Editing an antibody Fv against a bacterial tetratricopeptide repeat protein

The target, a bacterial tetratricopeptide repeat protein or one domain of it, has this sequence: MIKTDPENALFHYMLGLEYLKAEHSGKAVEPLRESIRIKPDYSAAYRELGKALEKEEQTSEAIEIYEKGIDVAEEQGDLQTAKEMRVFVKRLHKK

The starting antibody Fv has these heavy and light chains: VH: EVQLVQSGPELKKPGASVKVSCKASGYIYKYFRVNWVRQAPGQGLEWMGWIRTYRGKPTYADDFKGRFVFSLDTSVSTAYLQISSLKAEDTAVYYCERLIVYSNWGQGTLVTVSS VL: DIQVTQSPSSLSASVGDRVTITCITSTDLNFEINWYQQKPGKVPKLLISGDDDLEPGVPSRFSGSGSGTDFTLTISSLQPEDVATYYCLQLGVGSSTFGQGTKVEIK

Predicted complex (target, then binder):
């Protein structure tokens, strides 16, 4: 078991969040992808990546990421995060 | 809109195998999850388990670990349920349900196991 | 697996009556209950997801509620088209379980 993977994923996740808070959604995309690459079961990272992609008007990819995130969140027992992402997908289908 | 079309009814003898298909069509996302649900004649719904395209591992309810196998062929957007060593008590309608954001049901596949 | 006890197994009520169906789960680690409707000869239909989220096209007379291990589907004013069997599904981590169903009839 590799000890450093969860810590690396959290660092990239937090960096992505800081970019989103600063309204730099384009810059948030790569850290959030890296967080997911390191920790594929990190359900919150899918939610935030989807948000970043939405703000970048990459709606099709945002939906794909949210749907992956719903699966991951449900597998992890993080049902609230899954529910949030379902709401986001339903909203995007109405546009 | 996603539409799920299942393969037709099957009449099998005890000991045989069957493979039920569930093809998704219409507006299709690249990634989806399929639940399998059984309903024996006159009985309620039984959740059998699910399989998904992302990280592709099936999950089975306890009563369905063993003779029941879920698989996917993403090139044709089709999920499969294979039942081996069929028993009379496997006689049922088998449904697929796609539920990730919206719920879409296949029409059901009647499998009859009779001597 | 999780055990789910649904009650009543059947009921008969008049048009306009308030109908209540309950599910009691064996654990309180999962708060998510889906409710399904199955009309005779038809495929099941999801009515309510995530305990209380009404699915598109479902009439507002349907509502879901509950906490802990006790969950309820309510039809505030029963209509003739609501004749069906209703099922709860408890969504657990790694496993899900249907209740045994409640048959609703008009008397």

The site is largely helical. The starting heavy chain faces acidic target residues Glu67, Asp71, Glu74 and Glu75 and reaches His93, while the light chain meets Leu79, Lys83 and Lys90. Numbering is sequential along each chain, and residues without a heavy-chain or light-chain label belong to the target.

All structures and binding outcomes here come from computation, and none has been measured. Each round starts from the best design so far and is compared with it. Edits carry forward only where stated.

Round 1 makes heavy-chain Tyr54Leu and Arg98Ser. The tyrosine hydrogen-bonds to Tyr46 and rests against Lys68 and Val72, and the arginine forms a salt bridge with Glu67. The pair is predicted to weaken binding greatly. No reliable pose emerges, so the new contacts are unknown.

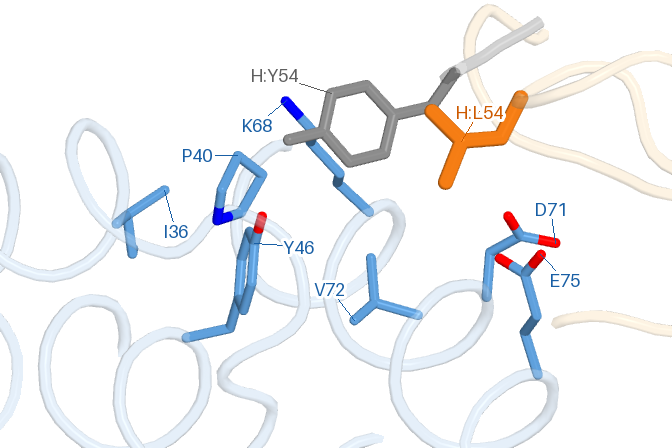
Heavy-chain Tyr54Leu near Tyr46, Lys68 and Val72, with the old side chain gray, the new one orange and target residues blue. Throughout, dashed lines are the polar contacts of just the one model drawn; the text goes by what most predictions agree on, which may be fewer bonds.

Round 2 combines heavy-chain Tyr54Arg, replacing the same tyrosine, with light-chain Leu29Glu, where the leucine has no steady contact. Binding is predicted to strengthen greatly, and both edits are kept. Heavy-chain Arg54 forms salt bridges with Asp71 and Glu75, while light-chain Glu29 stays off the target. A positive charge amid these acids is the likelier cause, though neither edit is tested alone.

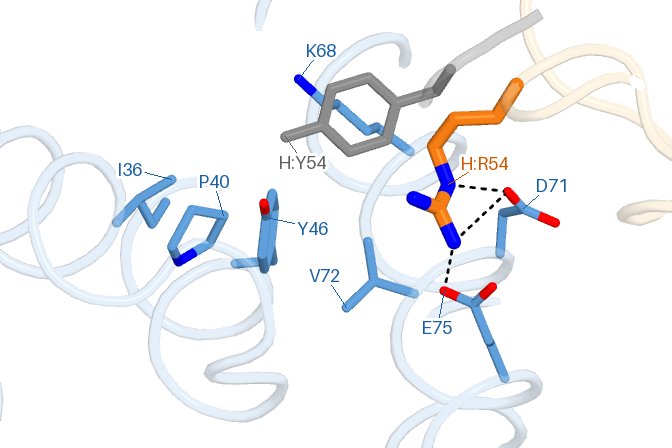
Heavy-chain Tyr54Arg near Asp71, Val72 and Glu75.

Round 3 makes heavy-chain Tyr31His and Tyr102Ser with light-chain Asp53Ser. The first tyrosine lies against Glu67 and Lys68, the second contacts Lys90 and hydrogen-bonds to His93, and the aspartate grazes Lys83 and Val87. Together they are predicted to weaken binding sharply. The histidine touches Asp71 instead and neither serine holds a contact, so lost aromatic packing may be responsible.

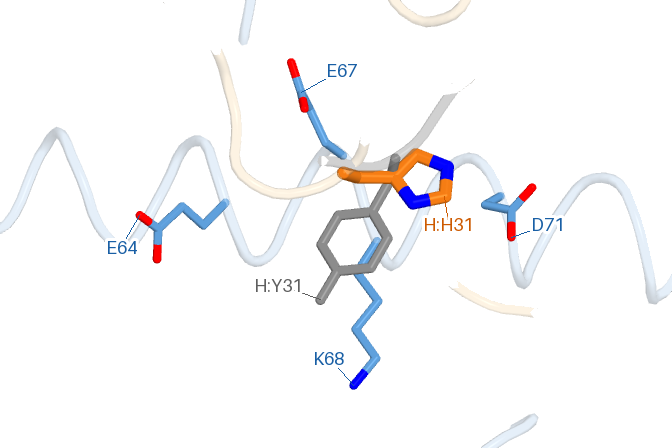
Heavy-chain Tyr31His with Glu64, Glu67, Lys68 and Asp71.

In round 4, heavy-chain Tyr29His replaces a ring resting on Glu67. Predicted binding is essentially unchanged, and the tyrosine stays. The histidine keeps the contact and adds a hydrogen bond to Glu67, which apparently brings no net benefit.

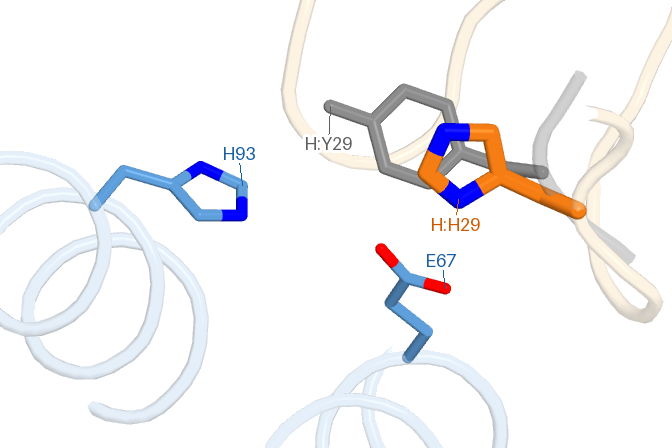
Heavy-chain Tyr29His with Glu67 and His93.

Round 5 tries light-chain Leu91Phe, where the leucine only brushes Leu79. The edit is predicted to strengthen binding and joins the best design so far. The phenylalanine sits against Glu74 and Leu79, probably filling space that the smaller side chain leaves open.

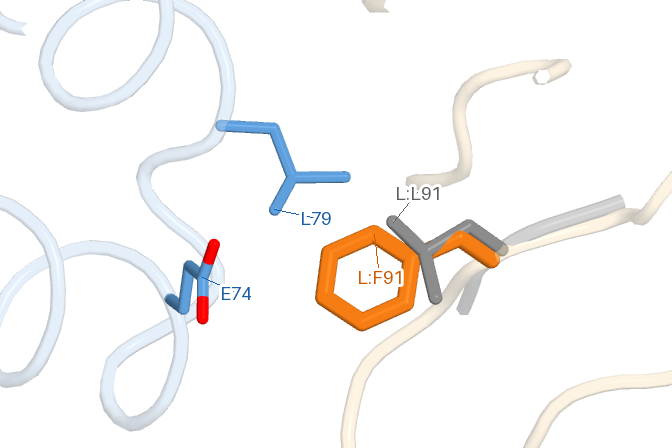
Light-chain Leu91Phe with Glu74 and Leu79.

Round 6 makes heavy-chain Arg52Pro with light-chain Gly50Ser and Asp53Thr. The arginine pairs with Asp71 and Glu74, the glycine backbone hydrogen-bonds to Lys83, and the aspartate leans on Lys83. The set is predicted to weaken binding greatly. Proline and threonine hardly reach the target, while serine loses the backbone bond but gains a hydrogen bond to Arg86. The two missing salt bridges plausibly contribute.

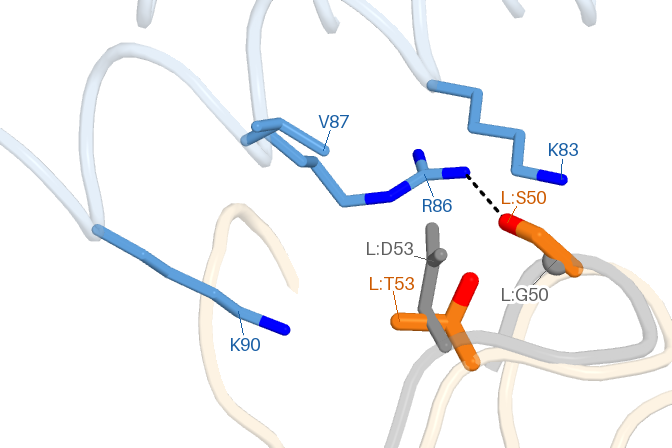
Light-chain Gly50Ser and Asp53Thr near Lys83 and Arg86.

Round 7 pairs light-chain Phe31Asn and Asp53Gly, replacing a faint contact with Leu79 and the packing against Lys83. Binding is predicted to weaken sharply. Neither new residue holds a contact, and heavy-chain Arg52 loses its salt bridge with Glu74, suggesting that the effect spreads across the interface.

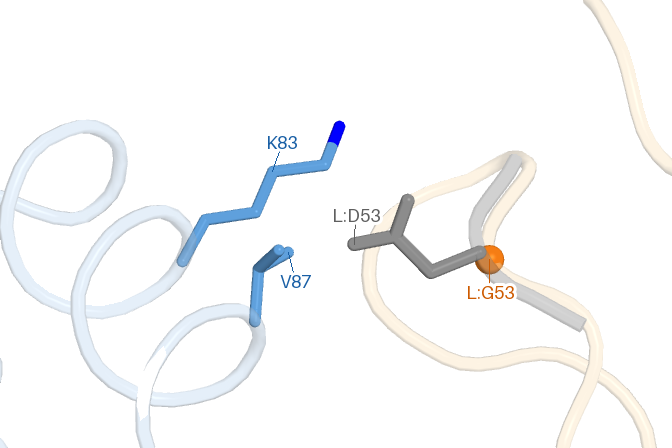
Light-chain Asp53Gly with Lys83 and Val87.

Round 8 tests heavy-chain Arg52Gln alone, at the residue bridging Asp71 and Glu74. This is predicted to weaken binding. Glutamine makes just a hydrogen bond to Asp71, likely a poor substitute for a charge that engages both acids.

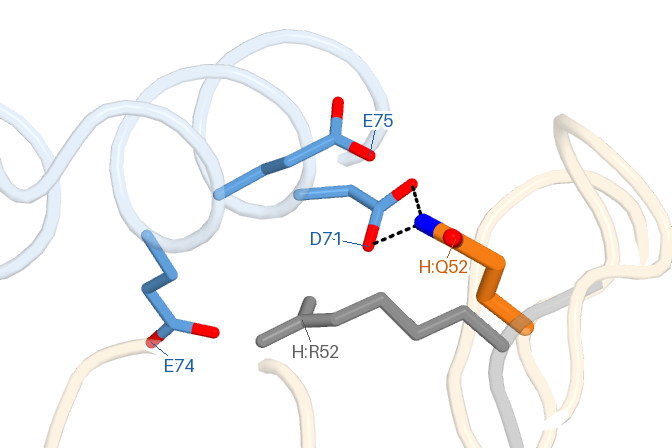
Heavy-chain Arg52Gln with Asp71, Glu74 and Glu75.

Round 9 makes light-chain Asp53Gln and Phe91Tyr, at residues touching Lys83 and the Glu74 and Leu79 pair, respectively. The combination is predicted to weaken binding. Glutamine still meets Lys83, while tyrosine hydrogen-bonds to Glu74 and leaves Leu79. Either the added hydroxyl or the lost negative charge near Lys83 could account for this.

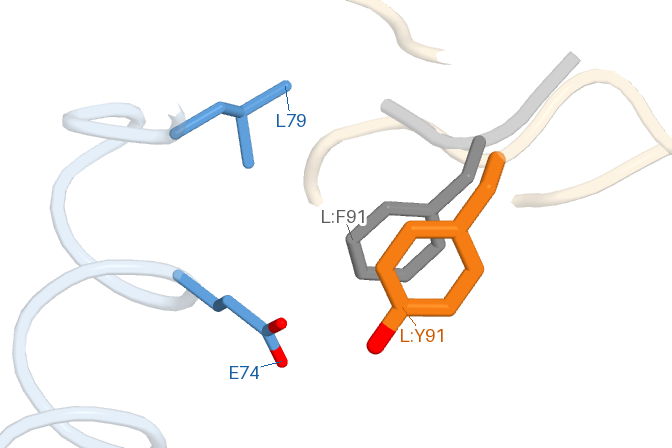
Light-chain Phe91Tyr with Glu74 and Leu79.

Round 10 combines heavy-chain Arg54Ser with light-chain Asn30Tyr. The arginine pairs with Asp71 and Glu75, and the asparagine hydrogen-bonds to the backbone of Gly77 in a target loop. Binding is predicted to weaken greatly. The pose shifts, with serine hydrogen-bonding to Asp71 and tyrosine merely grazing Leu79. Losing both polar anchors probably unsettles the fit.

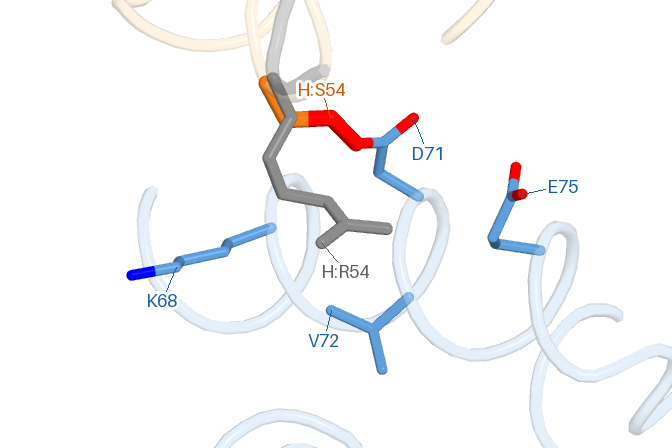
Heavy-chain Arg54Ser with Lys68, Asp71, Val72 and Glu75.

Round 11 makes heavy-chain Ile100Tyr with light-chain Asn30Ala and Gly50Ala. The isoleucine nestles against Glu67, Ile70 and Asp71, while the other two hydrogen-bond to Gly77 and Lys83, respectively. The three are predicted to weaken binding markedly. Tyrosine retains only Glu67, perhaps because it is too bulky, and both hydrogen bonds disappear, so no single edit can be blamed.

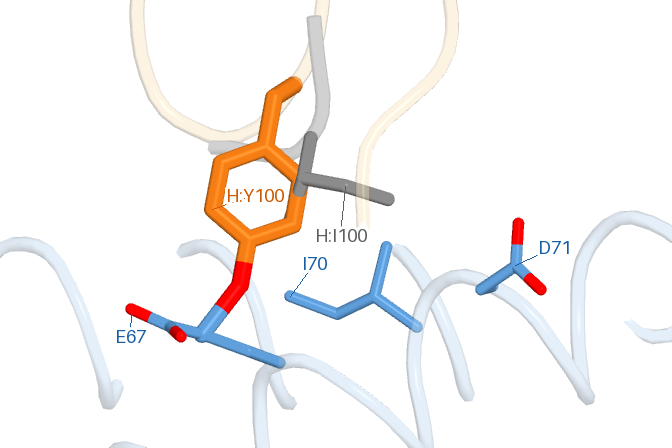
Heavy-chain Ile100Tyr with Glu67, Ile70 and Asp71.

In round 12, heavy-chain Ile100Leu replaces the same isoleucine. Predicted binding stays about level, and isoleucine is retained. Leucine touches the same three target residues, suggesting that either aliphatic shape fits.

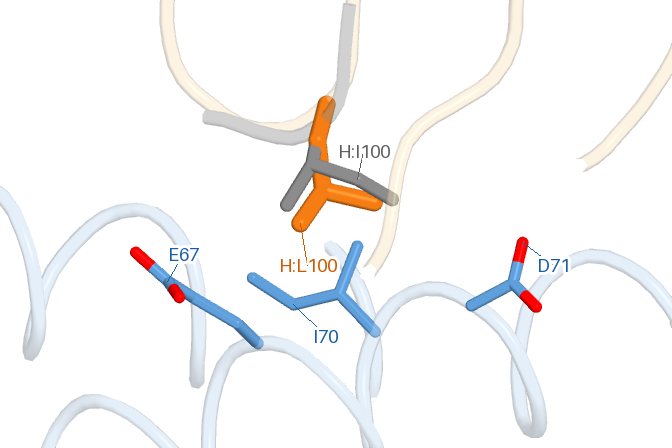
Heavy-chain Ile100Leu with Glu67, Ile70 and Asp71.

Round 13 isolates light-chain Asn30Ala, at the residue bonded to the Gly77 backbone. This one edit is predicted to weaken binding greatly. Alanine cannot make that bond and only skims Leu79. The asparagine amide therefore appears to be an important anchor, and its loss may also explain much of rounds 10 and 11.

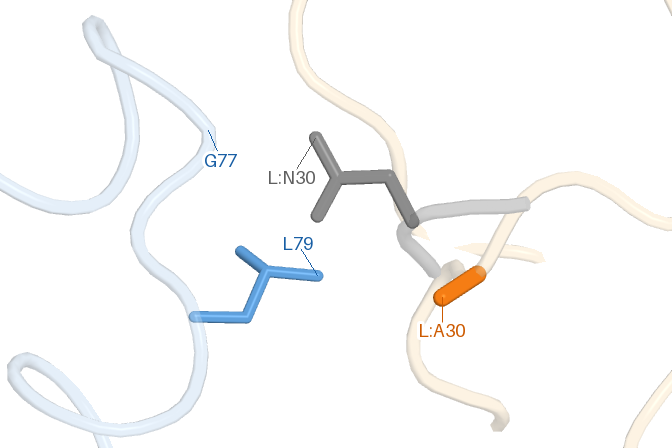
Light-chain Asn30Ala with Gly77 and Leu79.

Round 14 makes heavy-chain Tyr102Trp, where the tyrosine lies against Lys90 and His93 and hydrogen-bonds to the latter. The edit is predicted to weaken binding. Tryptophan keeps both packing contacts but lacks the hydrogen bond, so the tyrosine hydroxyl probably matters.

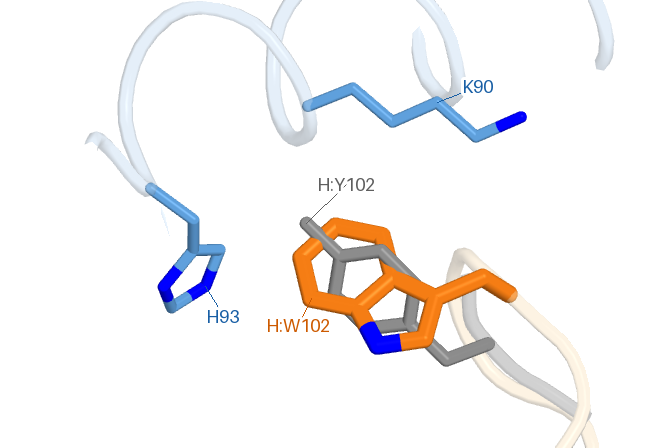
Heavy-chain Tyr102Trp with Lys90 and His93.

Round 15 makes light-chain Phe31Ser, Glu32Ser and Asp53Asn. The old residues respectively graze Leu79, form a salt bridge with Arg86 and rest on Lys83. Binding is predicted to weaken sharply. The serines scarcely touch Leu79, and the asparagine scarcely touches Lys83. Removing two negative charges beside basic target residues is a plausible cause.

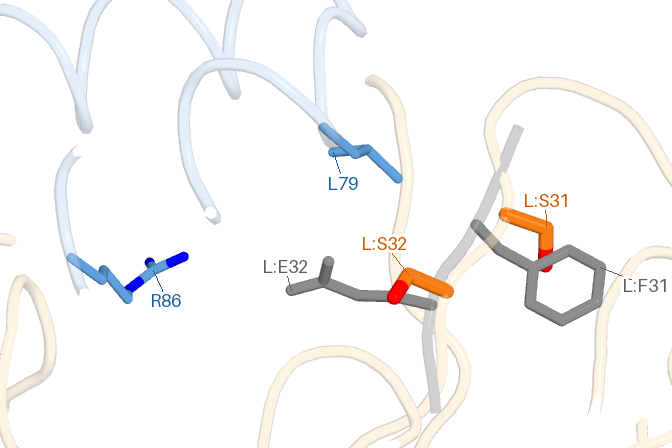
Light-chain Glu32Ser and Phe31Ser with Leu79 and Arg86.

In round 16, light-chain Glu55Tyr replaces the salt-bridge partner of Lys90. It is predicted to weaken binding greatly. The tyrosine finds no steady contact, and the pose shifts, bringing heavy-chain Arg33 near the like-charged Arg86. The salt bridge likely helps hold the antibody in register.

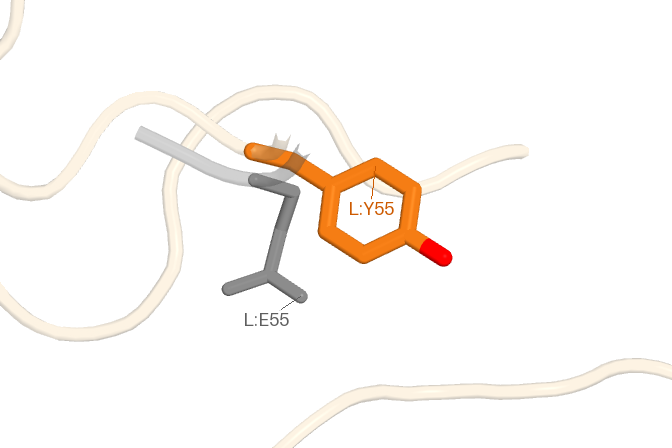
Light-chain Glu55Tyr, with the old binder laid onto the new pose and no target residue close enough to draw.

Round 17 makes heavy-chain Tyr29Ser and Arg55Thr with light-chain Phe31His. The tyrosine rests on Glu67, the arginine pairs with Glu75, and the phenylalanine brushes Leu79. The set is predicted to strengthen binding and is kept. Serine hydrogen-bonds to Glu67, while threonine and histidine make only faint contacts. Heavy-chain Arg52 gains a hydrogen bond to the Asp71 backbone and packs against Glu75, perhaps because it has one fewer arginine crowding it. The contacts do not single out one edit.

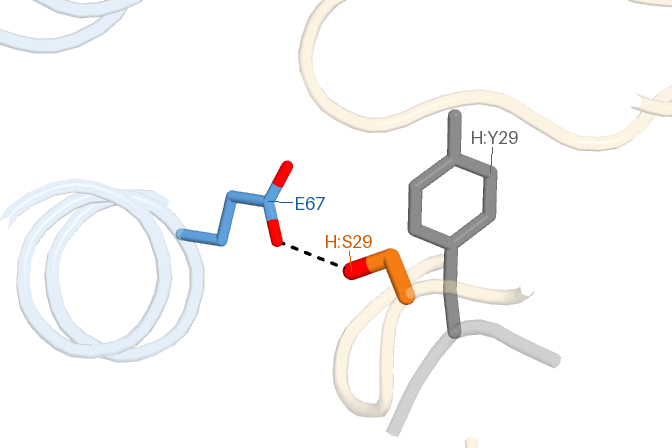
Heavy-chain Tyr29Ser with Glu67.

The round 17 design is the best overall, with a confidently modelled interface and much stronger predicted binding than the start. It carries heavy-chain Tyr29Ser, Tyr54Arg and Arg55Thr and light-chain Leu29Glu, Phe31His and Leu91Phe.

Its sequences are: VH: EVQLVQSGPELKKPGASVKVSCKASGYISKYFRVNWVRQAPGQGLEWMGWIRTRTGKPTYADDFKGRFVFSLDTSVSTAYLQISSLKAEDTAVYYCERLIVYSNWGQGTLVTVSS VL: DIQVTQSPSSLSASVGDRVTITCITSTDENHEINWYQQKPGKVPKLLISGDDDLEPGVPSRFSGSGSGTDFTLTISSLQPEDVATYYCLQFGVGSSTFGQGTKVEIK

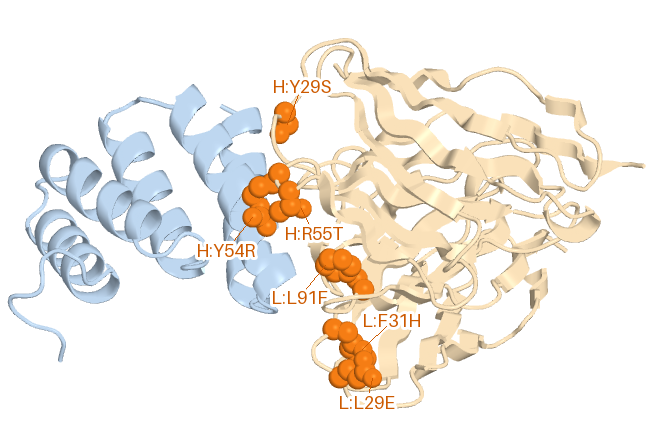
The whole final complex, with the target pale blue, the binder pale orange and side chains that differ from the start as orange spheres.

Against this target, the predictions favor matching each charged region with the opposite charge. Heavy-chain arginines at 52 and 54 suit Asp71, Glu74 and Glu75, although the arginine at heavy-chain 55 appears dispensable. Light-chain Glu55 suits Lys90, and light-chain Glu32 and Asp52 pair with Arg86 and Lys83. The predictions also favor light-chain Asn30 for the Gly77 backbone, heavy-chain Tyr102 for His93, light-chain Phe91 beside Glu74, and isoleucine or leucine at heavy-chain 100 against Ile70. Heavy-chain position 29 is permissive.

They disfavor neutralizing heavy-chain Arg52 or light-chain Glu55 and replacing the hydrogen-bonding side chains at light-chain 30 or heavy-chain 102 with ones that miss those bonds. Every set that replaces light-chain Asp53 also weakens predicted binding, although that position is never tested alone.